Mutations in a minibinder against a DUF1330 domain-containing protein

The binder covered a helical surface of its target, a DUF1330 domain-containing protein from Alphaproteobacteria. The surface included a charged stretch of glutamate and lysines, neutral polar serine and glutamine side chains, and a nonpolar group of alanine, isoleucine, phenylalanine and valine residues. The binder was a helical miniprotein of 89 residues. All structures and changes in binding described here were computed, and none was measured.

Target sequence: MAAYIIAQIDVTDLEGYKKYASQTVAIAESFGGKCLVKAGASEQIEGAGPDRHVVIEMPDVATAKAFYNSDVYRAILPIALKNSNRDLVIVEGV

Starting binder sequence: SRILRRKVERIAEEVLDDVVEEFAEMRRQGEKMTPPEELAAVTMRLFQILDERRDELESPGVTLEDIYDAQGDVAKLYAKKAMAKLAKQ

Structure prediction before any mutation:
Amino acid sequence: MAAYIIAQIDVTDLEGYKKYASQTVAIAESFGGKCLVKAGASEQIEGAGPDRHVVIEMPDVATAKAFYNSDVYRAILPIALKNSNRDLVIVEGV
Amino acid sequence: SRILRRKVERIAEEVLDDVVEEFAEMRRQGEKMTPPEELAAVTMRLFQILDERRDELESPGVTLEDIYDAQGDVAKLYAKKAMAKLAKQ
Repeated sequence: MAAYIIAQIDVTDLEGYKKYASQTVAIAESFGGKCLVKAGASEQIEGAGPDRHVVIEMPDVATAKAFYNSDVYRAILPIALKNSNRDLVIVEGV
Repeated sequence: SRILRRKVERIAEEVLDDVVEEFAEMRRQGEKMTPPEELAAVTMRLFQILDERRDELESPGVTLEDIYDAQGDVAKLYAKKAMAKLAKQ
């Protein structure tokens, strides 16, 4: 079953964040991921939340976790966290 | 832009064999990565090199976001080329 990495991102330093965001999606794609949403235009329908969203389809949950826990991703993760506040989940698809 | 994409590709092509040798040496020294991990590491290395040469990509009407996006796309493409060359080692 496919898995989905879903992030909601409040960017606090846009220039720093964009430098690393371009790397992060490419790295996920190296693990076989497919970027479905990358900061697309959005409309808040209910509730409140940040206006930047990322959705990456991964081959499965195990691969999504391998990407997240990889040395390559973990090397740049602190810089992403420094330049944003974000919520990120791995969700199993149907 | 097409012009920006071609500039980024030119740089990636120039450094491709050096990157391949860098990772071939890591393999010879016993570094063990799964194929997805190695592809990701090569991609990140290519992006870093392209970013170090970012001043060659700057021009009127080209935003920093344009540059980062082109660098990411090209790094991904050329990482696959590097992996193919590594497989022939």

The starting design met the target with its second and third helices. Helix 2 ran from target Phe31 and Val72 to target Lys19, while helix 3 reached target Glu15, Lys18, Lys19 and Glu29. Each mutant was made from, and compared with, the best design up to that point, called the parent.

The first mutant was Pro36Phe/Glu65Asp. Binder Pro36, in helix 2, had rested against target Phe31, and binder Glu65, in helix 3, had lain along target Lys18 and formed a salt bridge with it. The mutant was predicted to bind worse and was dropped. The model could not place it reliably on the target. Phenylalanine may have been too bulky for the proline's place, or aspartate too short to reach the lysine, but the two effects could not be separated.

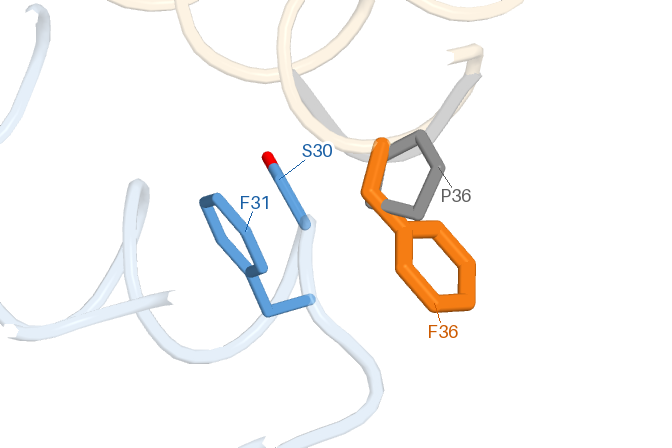
Pro36Phe is shown with target Ser30 and Phe31, with the old side chain in gray, the new one in orange and the target's residues in blue. Here and below, any dashes link polar atoms that lie close in one sampled model; the text follows the consensus of the predictions, so the two can differ.

Asp51Tyr/Tyr68Asp changed the binder's neighbors of target Lys19. Asp51 in helix 2 had made a salt bridge to that lysine, and Tyr68 in helix 3 had leaned on both it and target Lys18. Computed binding went down, so the starting design remained the parent. No dependable bound structure emerged. Exchanging the acid and the ring preserved the binder's composition, which suggested that their placement mattered.

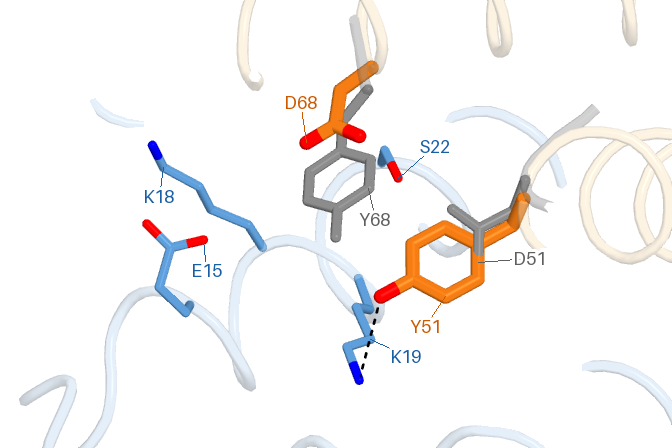
Asp51Tyr and Tyr68Asp are shown with target Glu15, Lys18, Lys19 and Ser22.

Glu31Val/Thr43Phe paired a loop mutation with one in helix 2. Binder Glu31 had made no lasting contact with the target, and Thr43 had only grazed target Ala26 and Ser30. This mutant was predicted to bind far better and became the parent, with both mutations carried forward. The new Phe43 lay against target Gln23, Ala26 and Ile27, and the backbone of binder Pro36 gained a hydrogen bond to target Ser30. Binder Val31 still had no steady contact. The ring probably covered nonpolar surface that threonine was too small to reach, which made it the likelier cause, although neither mutation was tested alone.

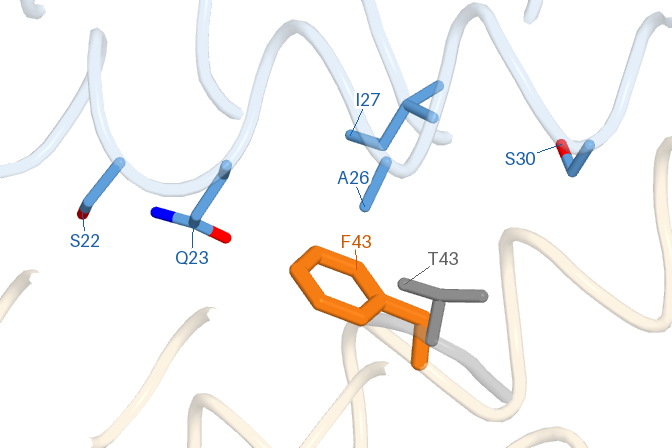
Thr43Phe is shown with target Ser22, Gln23, Ala26, Ile27 and Ser30.

Phe43His replaced the binder ring that sat on target Gln23, Ala26 and Ile27 with a smaller, polar one. Computed binding fell sharply, and Phe43 was kept. Histidine still met target Gln23 and Ala26 but lost Ile27, and a new salt bridge between binder Asp69 and target Lys18 did not compensate. The site appeared to need a nonpolar side chain that reached the isoleucine, beyond simply an aromatic ring.

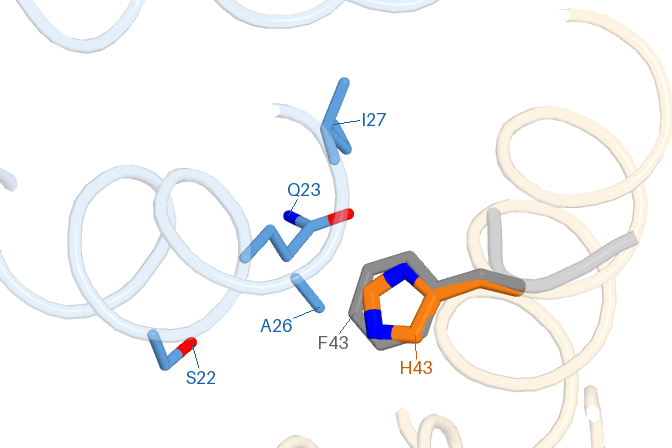
Phe43His is shown with target Ser22, Gln23, Ala26 and Ile27.

Tyr68Phe removed the hydroxyl from the binder tyrosine that lay against target Lys18 and Lys19. By the model, the mutant was much less likely to bind, and it was set aside. Phe68 touched only target Lys19, and binder Met44 lost its contact with target Ala75. The hydroxyl may have helped seat the ring between the lysines, whose charged tips favor polar surroundings. No hydrogen bond to the target had been identified for it, however, so the contacts only partly explained so large a drop.

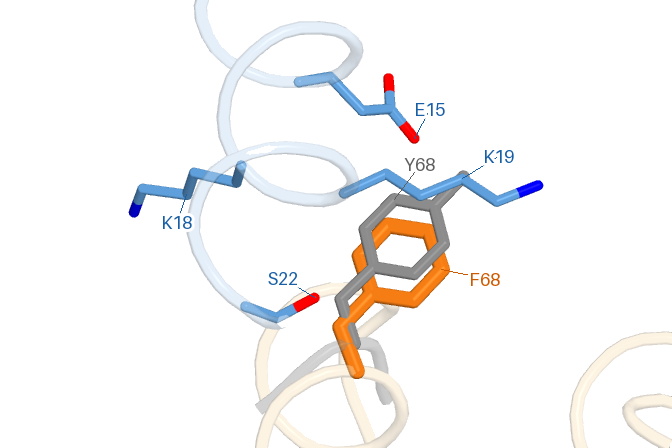
Tyr68Phe is shown with target Glu15, Lys18, Lys19 and Ser22.

In Ala40Asp/Phe43Ile, both mutations fell in helix 2. The parent's Ala40 had touched target Val72, and its Phe43 had covered target Gln23, Ala26 and Ile27. Predicted binding was far worse, and the parent stood. The model found no convincing arrangement of the complex. A charge placed against valine would be costly to strip of water, and branched isoleucine lacks the reach and flat face of phenylalanine, so either mutation could have been responsible.

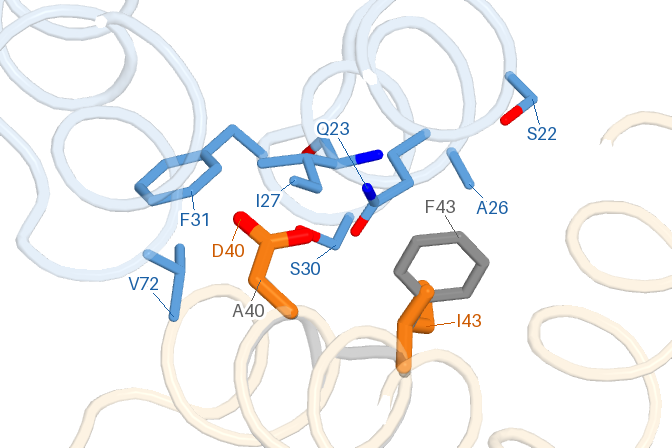
Ala40Asp and Phe43Ile are laid onto the parent's pose, with target residues including Gln23, Ala26, Ile27, Phe31 and Val72.

Phe47Thr put a small polar residue in helix 2 where the binder's ring had pressed against target Gln23. Computed binding dropped steeply, and the mutation was discarded. Thr47 hardly reached the glutamine. Binder Met44 changed partners as well, picking up target Gln23 and Ile27 and leaving Ala75. The flexible methionine may have moved toward the vacated space without replacing the broad surface of the ring.

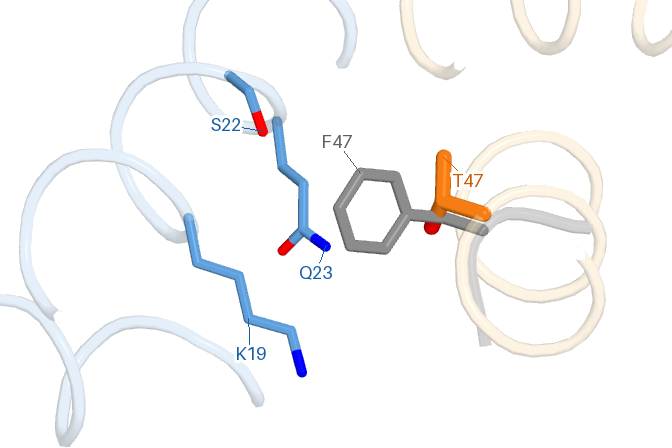
Phe47Thr is shown with target Lys19, Ser22 and Gln23.

Met44Leu altered the helix 2 residue that touched target Val72 and Ala75 in the parent. The mutant was predicted to bind better and became the new parent. Leu44 kept the contact with target Val72 but not with Ala75, and binder Glu65 lost its salt bridge to target Lys18. These losses did not explain the gain. One possibility was that leucine, with fewer rotatable bonds than methionine, gave up less freedom on settling against the valine.

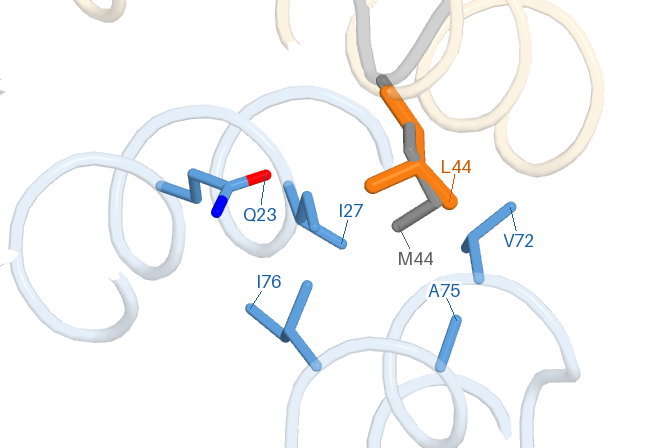
Met44Leu is shown with target Gln23, Ile27, Val72, Ala75 and Ile76.

Leu64Arg introduced a positive charge in helix 3, where the binder's leucine had rested on target Glu15. Computed binding was about the same, and Leu64 stayed. Arginine preserved the contact and added a salt bridge to the glutamate. Ion pairs open to solvent often gain little over the hydration they replace, which may have been the case here.

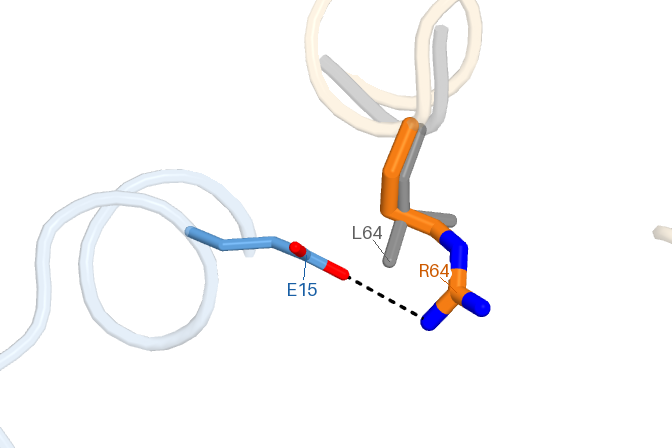
Leu64Arg is shown with target Glu15.

Leu44Phe/Tyr68Gln involved both contact helices. Binder Leu44 had sat against target Val72, and Tyr68 against target Lys18 and Lys19. The model rated this mutant far less likely to bind, and neither mutation was kept. Its position on the target was too uncertain for contacts to be read. Phenylalanine might have crowded the space by the valine, while glutamine offered the lysines a polar group with no ring, but the share of each was unknown.

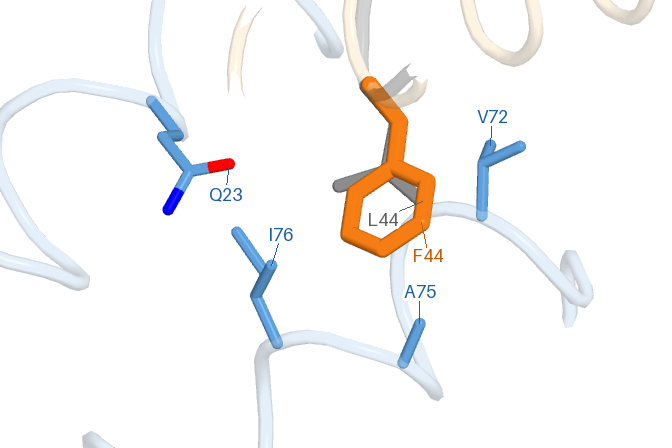
Leu44Phe is laid onto the parent's pose, with target Gln23, Val72, Ala75 and Ile76.

Phe47Thr was then made in the parent carrying Leu44, where the binder's ring still lay on target Gln23. It was again predicted to bind far worse and was rejected. Threonine made only glancing contact with the glutamine. Binder Lys76 came away from target Ala26, while binder Glu65 regained its salt bridge to target Lys18. The need for the ring therefore seemed to hold with either methionine or leucine at binder position 44.

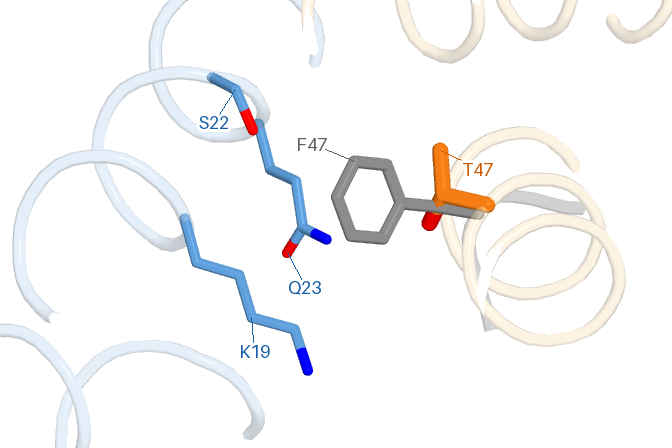
Phe47Thr is shown beside target Lys19, Ser22 and Gln23.

Phe47Ser exchanged the same ring over target Gln23 for a still smaller, unbranched side chain. Computed binding went down a long way, leaving the parent in place. Ser47 just brushed the glutamine, and binder Lys76 again lost target Ala26. Binder Leu44 gained target Ile76, and the salt bridge from binder Glu65 to target Lys18 returned. Since serine fared as poorly as threonine, the missing ring was a likelier cause than threonine's branching.

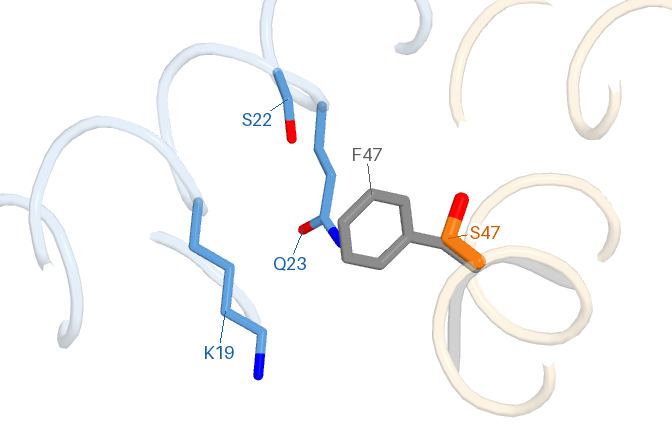
Phe47Ser is shown with target Lys19, Ser22 and Gln23.

Leu39Lys placed a charged residue early in helix 2, where the binder's leucine had touched target Ser30. The prediction was essentially unchanged, and the mutation was not carried forward. Lys39 still lay against the serine, although the hydrogen bond from the backbone of binder Pro36 to that residue was lost. The hydrocarbon stem of lysine probably stood in for leucine while its charge stayed in water.

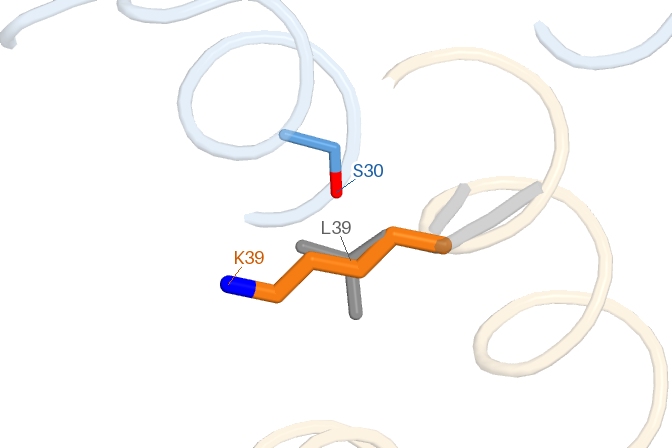
Leu39Lys is shown with target Ser30.

Thr63Ser removed a methyl group from a binder loop residue that had no persistent contact with the target. Computed binding held about level, and the parent was retained. Serine made no steady contact either, as expected for a conservative change outside the interface.

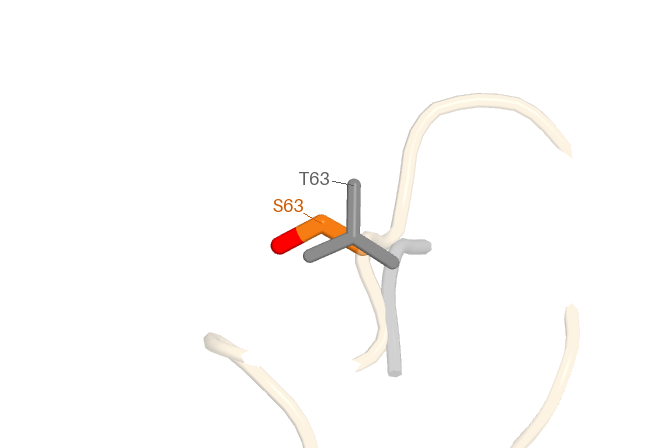
Thr63Ser is shown with no target residue near enough to be drawn.

Asp69Ser took a negative charge from helix 3, where the binder's aspartate had only skimmed target Ser22. By the model, the mutant was about as likely to bind as the parent, which kept Asp69. Ser69 touched the target just as lightly, suggesting that neither side chain contributed much.

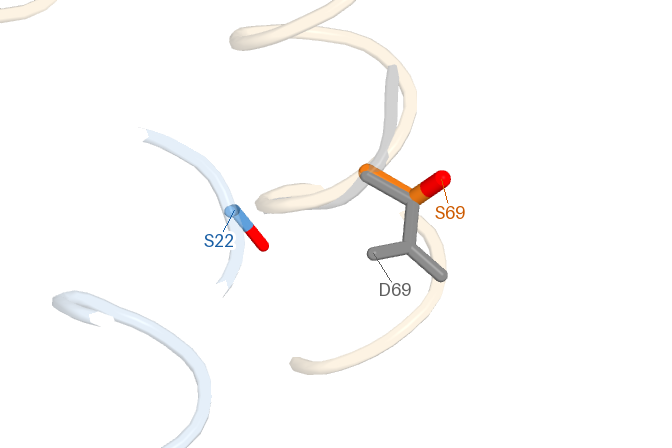
Asp69Ser is shown with target Ser22.

Phe47Pro put proline within helix 2, in place of the binder ring that contacted target Gln23. The mutant was predicted to bind far worse and was not kept. No trustworthy complex was obtained. Like serine and threonine, proline removed the aromatic surface, and because it lacks a backbone amide hydrogen it may also have bent the helix.

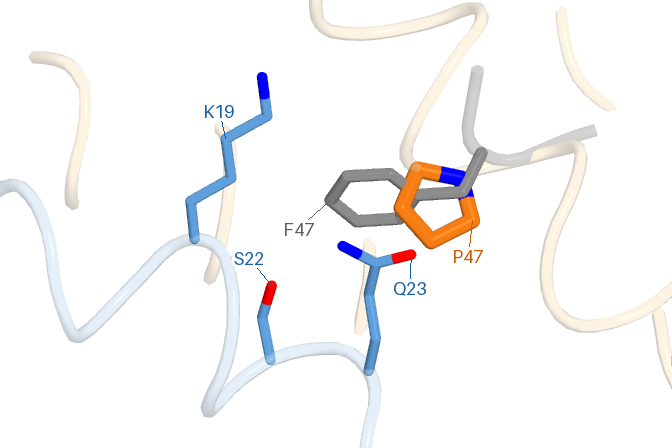
Phe47Pro is laid onto the parent's pose, with target Lys19, Ser22 and Gln23.

Pro36Ser/Phe47Ile changed well-separated sites along helix 2. Binder Pro36 had rested on target Phe31, with its backbone hydrogen-bonded to target Ser30, and binder Phe47 had covered target Gln23. Computed binding fell heavily, so the parent was unchanged. The model did not settle on a bound position. Isoleucine may have been a poor substitute for a flat ring despite being nonpolar, and serine may have loosened the start of the helix, but neither was tested alone.

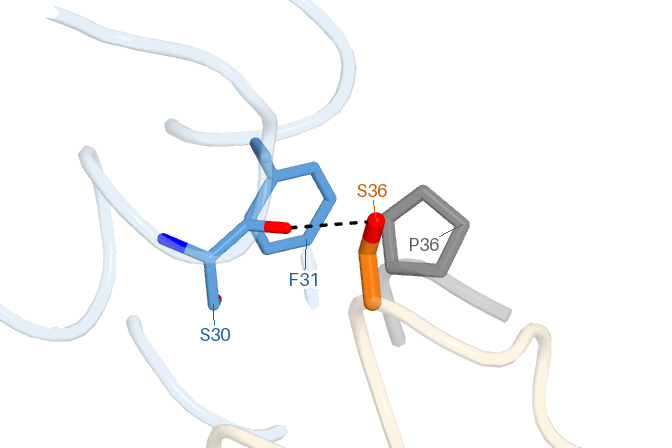
Pro36Ser is shown with target Ser30 and Phe31.

The best design overall was Glu31Val/Thr43Phe/Met44Leu. It was predicted to bind far better than the starting design, and its interface was modelled with confidence.

Final binder sequence: SRILRRKVERIAEEVLDDVVEEFAEMRRQGVKMTPPEELAAVFLRLFQILDERRDELESPGVTLEDIYDAQGDVAKLYAKKAMAKLAKQ

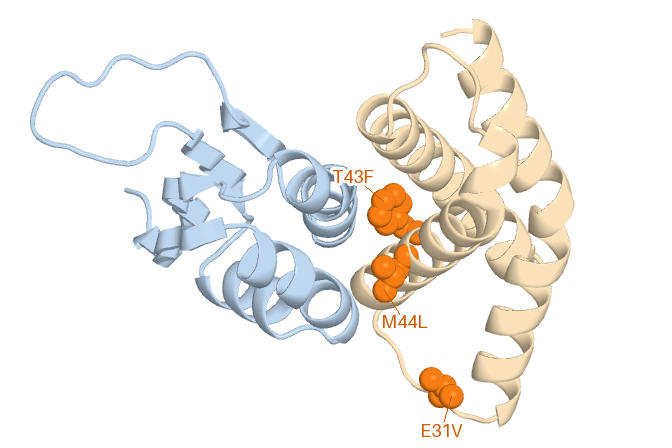
The whole final complex is shown with the target in pale blue, the binder in pale orange and the side chains of Glu31Val/Thr43Phe/Met44Leu as orange spheres.

Taken together, the predictions favored a binder with a nonpolar face on helix 2: phenylalanine at position 43 over target Gln23, Ala26 and Ile27, phenylalanine at 47 on target Gln23, and leucine in preference to methionine at 44 against target Val72. On helix 3 they favored tyrosine at 68, hydroxyl included, against target Lys18 and Lys19. Binder Pro36, Ala40, Asp51 and Glu65 were changed only in double mutants, all predicted to bind worse, so the case for keeping compact residues near target Phe31 and Val72 and acids near the target lysines was less certain. Binder positions 39, 63, 64 and 69 tolerated the substitutions tried, and an added salt bridge to target Glu15 brought no computed gain. The predictions argued against histidine at binder position 43, small polar residues or proline at 47, and phenylalanine at 68, and more tentatively against a charge at 40 or an aromatic ring at 44.